A nanobody against acireductone dioxygenase 4

The target is acireductone dioxygenase 4 from Arabidopsis thaliana: ALEAWFMDDSNEDQRLPHHRNPKELVSLDYLAELGVLYWKLNPENYENDSELSKIREDRGYDYMDLLDLCPEKVSNYEEKLKNFFTEHIHKDEEIRYCLAGSGYFDVRDKDDRWIRIWMQPGDLIVLPAGIYHRFTLDASNYIKLMRLFVGEPVWTPYNRPQEEHPVRKKYIHGLTYKFGETVKAH

The starting binder is this nanobody, numbered sequentially rather than by an antibody scheme: EVQLVESGGGLVQPGGSLTLSCAASGFPVSGYFMAWYRQAPGKKRELVAGVDVGGSKLYMDSVKGRFTISRDNAKNSVYLQMNSLRAEDTAVYYCAASDSDWDSEYYWGQGTLVTVSS

Co-folded model of the target and the binder:
Amino acid sequence: ALEAWFMDDSNEDQRLPHHRNPKELVSLDYLAELGVLYWKLNPENYENDSELSKIREDRGYDYMDLLDLCPEKVSNYEEKLKNFFTEHIHKDEEIRYCLAGSGYFDVRDKDDRWIRIWMQPGDLIVLPAGIYHRFTLDASNYIKLMRLFVGEPVWTPYNRPQEEHPVRKKYIHGLTYKFGETVKAH
Amino acid sequence: EVQLVESGGGLVQPGGSLTLSCAASGFPVSGYFMAWYRQAPGKKRELVAGVDVGGSKLYMDSVKGRFTISRDNAKNSVYLQMNSLRAEDTAVYYCAASDSDWDSEYYWGQGTLVTVSS
């Protein structure tokens, strides 16, 4: 199952787990209340996965690429790792499927607390448009992600604060209505 | 001045074969996810095949076993071998590149037309 927890307040390296003491785990149901969708797939089967194909067909994800992040392949690795960790929103949902390695996607909850989501092979998540989030590798310093999108991708980040951005306002409005269909995506 | 130039499209009979080529300039294909997309009239552009930096490949279901993507880092080029072509493979085929940076620079070629018809 997907692992997620509320982050501590420490200024330690962003790639460390940042568990609270004691650990405060976050359920898939709570993530669903924030609009986060999740599927567990078989990452060894991604080239010929009918469940992945159905998700893509149902949600219109006709764009796909693969992102392979590690120190050996990224010049200025430490600077780029810092840039990935800048809190922002997107105009579109963010769809990421971990094929190998691991890393963290952090999201803000309703009380502006950081939730850290630990992506491991087989985890596919969808972060809703307008949710504040960020990304970092974990201490293994490696992740391979499939990125999905509807149509031509627009990856533009809008760094916080964005409370006046229309997509942010729409996201916040949606939180008050509960997404029954997001619960079904488990 | 990044550029992707496709070639090798043309008219072919059902069951035939074509090889598409994509020559890249301005960046090394070895550092990018390289892909072929296609767009048939009235349809959305869809991924056909891709190859990542590590050499892992993916294909859309309808082309598995018939199409093969390959990358030649020394020639800075990507190829799509298309065998057992069908009428539904008729489309404009585009070479595409996606870099590994989070702010993803995204490049498309001009496209090359493949027509499968008797």

All structures, and all judgments of whether an edit strengthens, weakens or preserves binding, are computed rather than measured.

Trial 1. Introduce D52L and L58M into the binder's CDR2 loop and you get a decline in predicted binding. D52 forms a salt bridge with target K144, while L58 rests against target Y46, M64 and L66. Leucine cannot supply that bridge, which may outweigh any relief from removing a negative charge near target D68. The variant has no reliable pose to check this against, and the starting design remains the current lead.

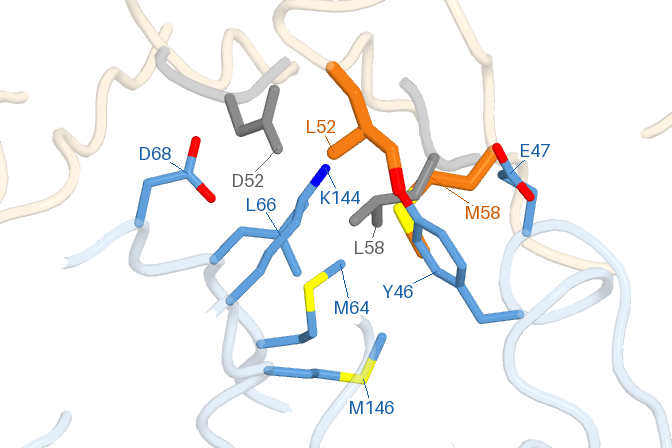
D52L and L58M near target Y46, M64, L66, D68 and K144, with old side chains gray, new ones orange and target residues blue. These views use one predicted model apiece and draw its polar contacts as dashes; the text counts only contacts that most of the models share.

Trial 2. With F33I in CDR1 and S104V in CDR3, predicted binding weakens. F33 lies against target D65 and L66, and S104 against target W155. Isoleucine lacks the broad face of a ring and valine lacks serine's hydroxyl, so either edit could be responsible. The new contacts are uncertain, and both edits are dropped.

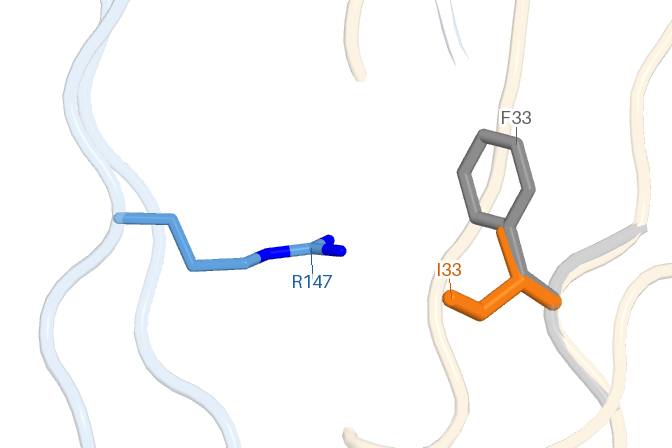
F33I near target R147, with the old binder overlaid on the new pose.

Trial 3. With F33V and the CDR3 edit Y106L, the binder is expected to hold the target less tightly. Two aromatic rings go at once, including the one that meets target Y63 and P153. Smaller aliphatic side chains may cover these surfaces poorly, although the variant cannot be placed with confidence. Neither edit is kept.

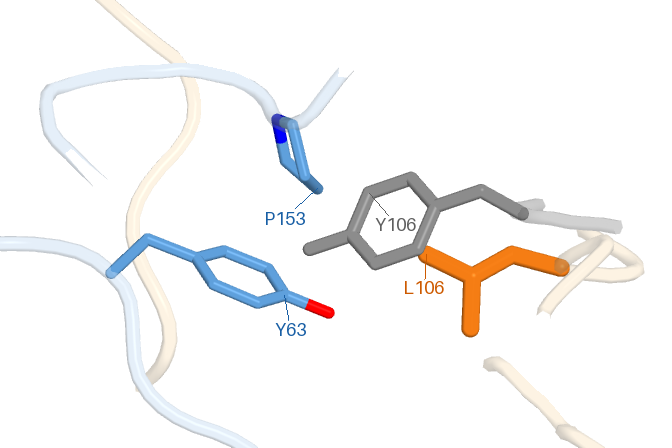
Y106L beside target Y63 and P153.

Trial 4. Introduce D52Q and S104W and the prediction is weaker binding. Glutamine is polar but has no charge to pair with target K144, and tryptophan adds considerable bulk where serine touches target W155. Without a dependable pose, both explanations remain tentative. The current lead stands.

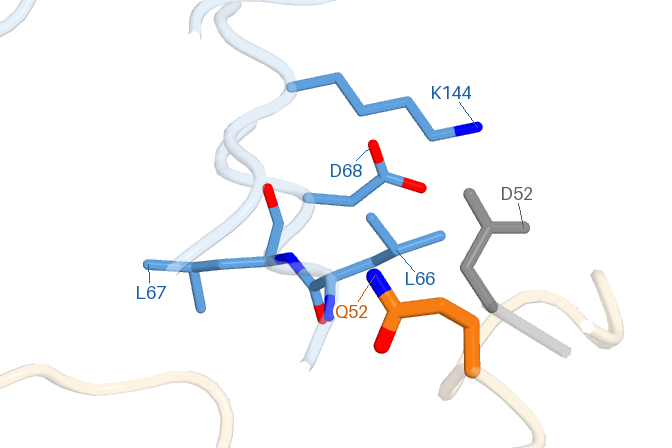
D52Q among target L66, L67, D68 and K144.

Trial 5. With P28D in CDR1 and S100P in CDR3, computed binding improves slightly. Position 28 makes no lasting contact before or after. S100 grazes target L67, L69, V74 and F84, and proline grazes only the leucines. Proline might stiffen the loop, but the contacts do not explain the gain. Both edits enter the current lead.

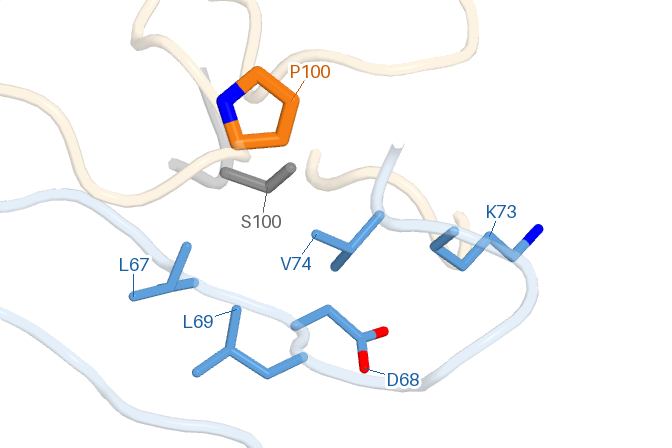
S100P near target L67, L69 and V74.

Trial 6. With F33V and the CDR3 edit D101W, the binder is predicted to bind far less tightly. The ring against target D65 and L66 disappears, and a large neutral side chain replaces the acid beside target K80. No convincing pose emerges, and both edits are discarded. Losing the ring at 33 is a recurring suspect, though always in company with another edit.

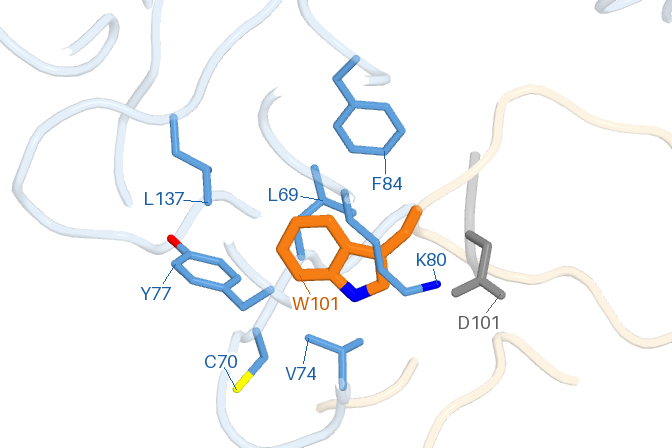
D101W with target L69, V74, K80 and F84.

Trial 7. Introduce L58I and D101W and you get essentially no shift in predicted binding. Isoleucine keeps leucine's contacts with target Y46, M64 and L66. W101 still meets target K80 and also reaches L69, V74 and F84, while binder K57 loses its backbone hydrogen bond to target Y46. Extra hydrophobic contact thus brings no net gain, and neither edit is retained. Since tryptophan is tolerated here, F33V looks the likelier cause of the previous decline.

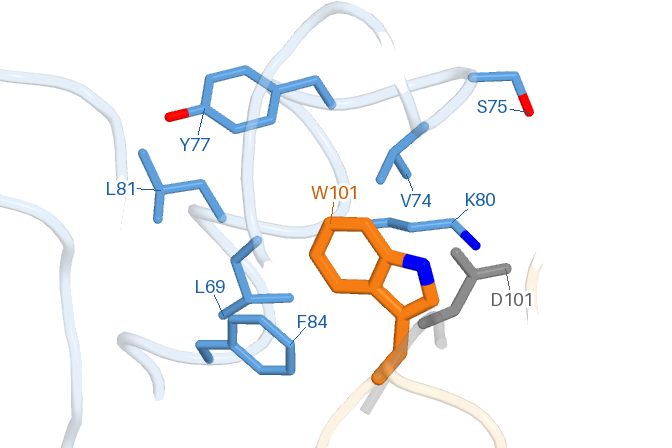
D101W among target L69, V74, Y77, K80 and F84.

Trial 8. With G54S in CDR2, modelled binding improves slightly. Glycine only brushes target D68, whereas serine hydrogen-bonds to target D68 and K144. A small hydroxyl group can both donate and accept hydrogen bonds, which plausibly suits this patch of mixed charge. The edit is made alone, so it earns the credit, and it joins the current lead.

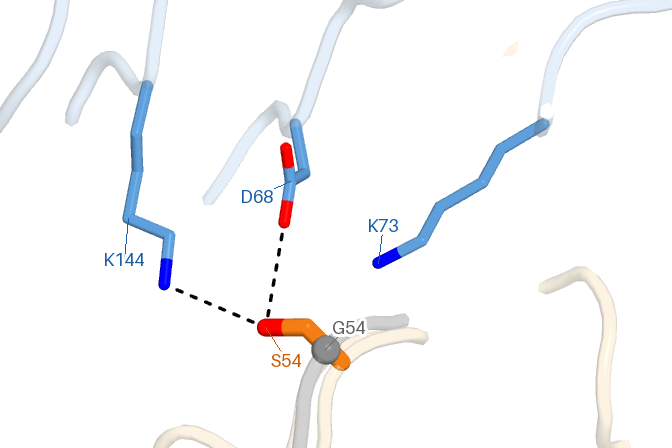
G54S beside target D68, K73 and K144.

Trial 9. With K57P in CDR2 and P100N in CDR3, the binder is expected to bind far more tightly. P100 only skims target L67, but asparagine lies against target D68 and hydrogen-bonds to the backbone of D68 and K73. Position 57 gives up its backbone bond to target Y46, while binder K64 gains a salt bridge with target E47. An amide satisfying exposed backbone groups is an appealing explanation, though proline may also help by shaping CDR2. Both edits are carried forward.

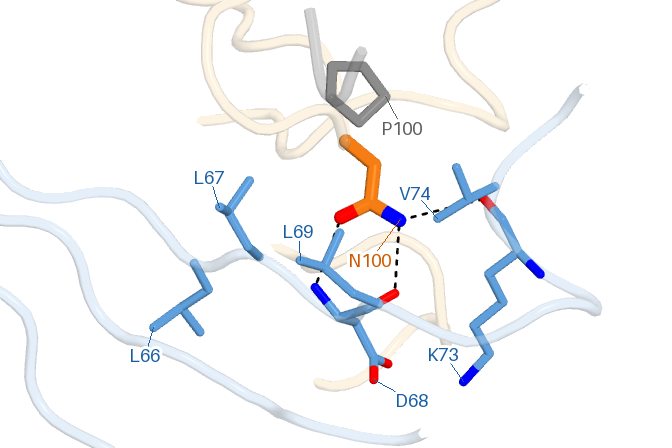
P100N alongside target L67, D68, L69 and K73.

Trial 10. Introduce D52Y and Y106W and you get a steep decline in predicted binding. Tyrosine removes the charge paired with target K144, and tryptophan replaces a residue that now hydrogen-bonds to target E152 and touches P153. The variant has no trustworthy pose and is set aside. Each replacement of D52 has accompanied a decline, suggesting that its salt bridge matters, although none isolates it.

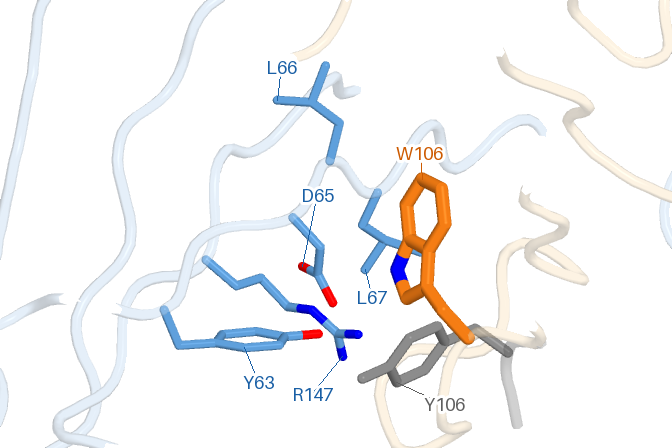
Y106W near target Y63, D65 and R147, with the old binder overlaid on the new pose.

Trial 11. With S54G and P57K, computed binding weakens. Both edits restore starting residues. Glycine forfeits serine's hydrogen bonds, now to target D68 and K73, while lysine recovers the backbone bond to target Y46. This agrees with serine's benefit in trial 8, but leaves proline's share unresolved. The current lead keeps S54 and P57.

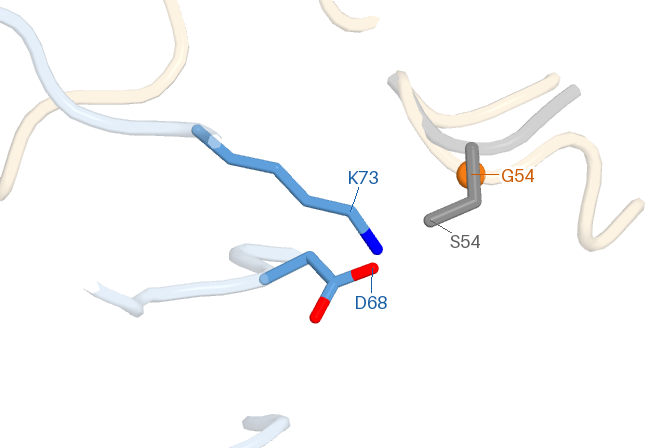
S54G next to target D68 and K73.

Trial 12. With D103Y in CDR3, the binder is predicted to bind much as before. Aspartate touches target P157, and tyrosine extends that contact to W155. Elsewhere, binder K64 loses its salt bridge with target E47, and binder S98 its hydrogen bond to target R147. Gains and losses may cancel, and the edit is not adopted.

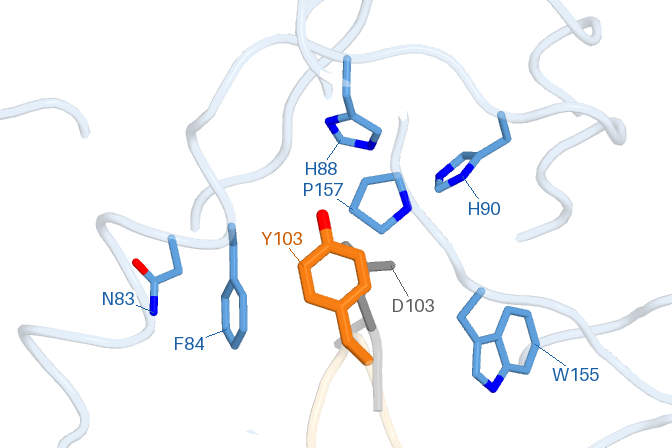
D103Y near target F84, W155 and P157.

Trial 13. Introduce F33Y and the CDR2 edit V53T and predicted binding falls sharply. The binder shifts on the target. Y33 has no stable contact in place of those with target D65 and L66, and position 53 leaves target D68 to graze E72. Either the added hydroxyl at 33 or the more polar side chain at 53 could upset the fit. The current lead is unchanged.

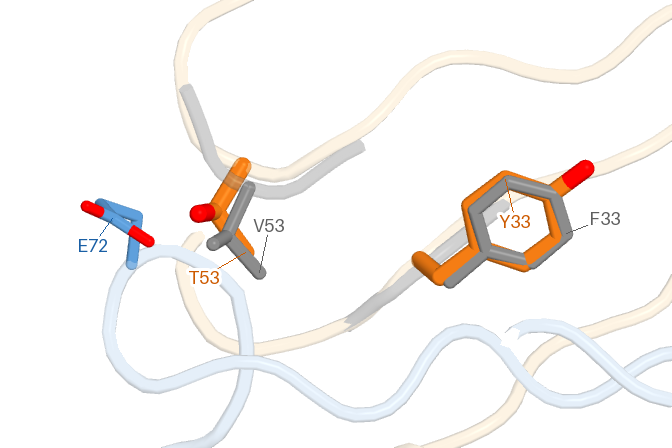
F33Y and V53T with target E72, the old binder overlaid on the new pose.

Trial 14. With F33Y and the CDR3 edit S98R, predicted binding improves. This time Y33 preserves the packing against target D65 and L66, which casts suspicion on V53T, or that pairing, in trial 13. S98 hydrogen-bonds to target D65 and R147, whereas arginine forms a salt bridge with D65 and a hydrogen bond to the backbone of target L66. These may outweigh repulsion from nearby target R147, though the two edits' contributions cannot be separated. Both enter the current lead.

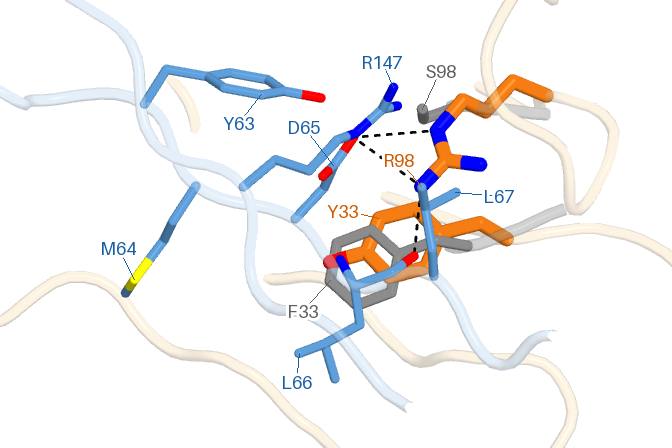
S98R and F33Y around target D65, L66 and R147.

Trial 15. With D103Y on this new background, the binder is expected to bind about as tightly as before. D103 now has no persistent contact, and tyrosine again reaches target W155 and P157. Binder S54 also trades a hydrogen bond to target K73 for one to K144. The added aromatic contact seems to offer little, and the edit is left out.

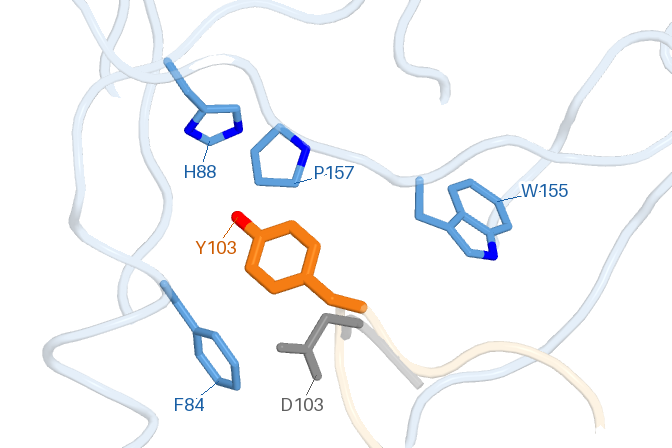
D103Y with target F84, H88, W155 and P157.

The best design overall comes from trial 14 and is predicted to bind far better than the start. It carries P28D, F33Y, G54S, K57P, S98R and S100N: EVQLVESGGGLVQPGGSLTLSCAASGFDVSGYYMAWYRQAPGKKRELVAGVDVSGSPLYMDSVKGRFTISRDNAKNSVYLQMNSLRAEDTAVYYCAARDNDWDSEYYWGQGTLVTVSS

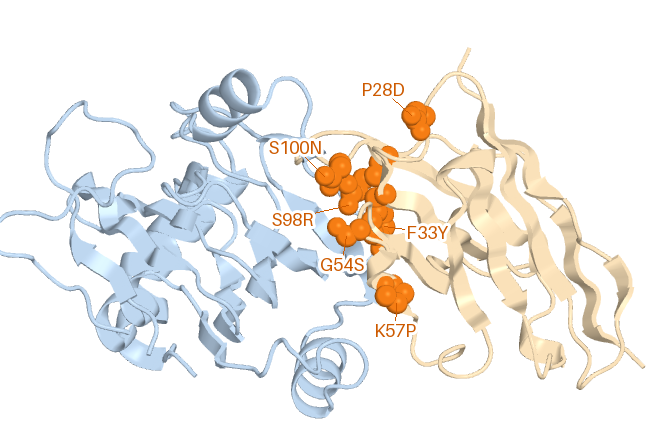
The final complex, with the target pale blue, the binder pale orange and side chains that differ from the start as orange spheres.

The predictions favor a binder that covers the target strand from Y63 to L69 with hydrophobic packing and well-placed polar groups. On the binder, that means an aromatic ring at 33 against target D65 and L66, and leucine or isoleucine at 58 against target Y46, M64 and L66. Binder W102, never edited, sits against target L67, L69, F84 and F135.

Around this packing, they favor aspartate at 52 for target K144, serine at 54 for target D68 and K73, arginine at 98 for target D65, and asparagine at 100 for the target backbone, together with proline at 57. Of these, only serine's benefit is shown in isolation.

They argue against aliphatic residues at 33, uncharged replacements at 52 and, more tentatively, threonine at 53, larger residues at 104 and replacing binder Y106, all on the evidence of paired edits. Extra aromatic bulk at 101 or 103 can touch more of the target without improving predicted binding.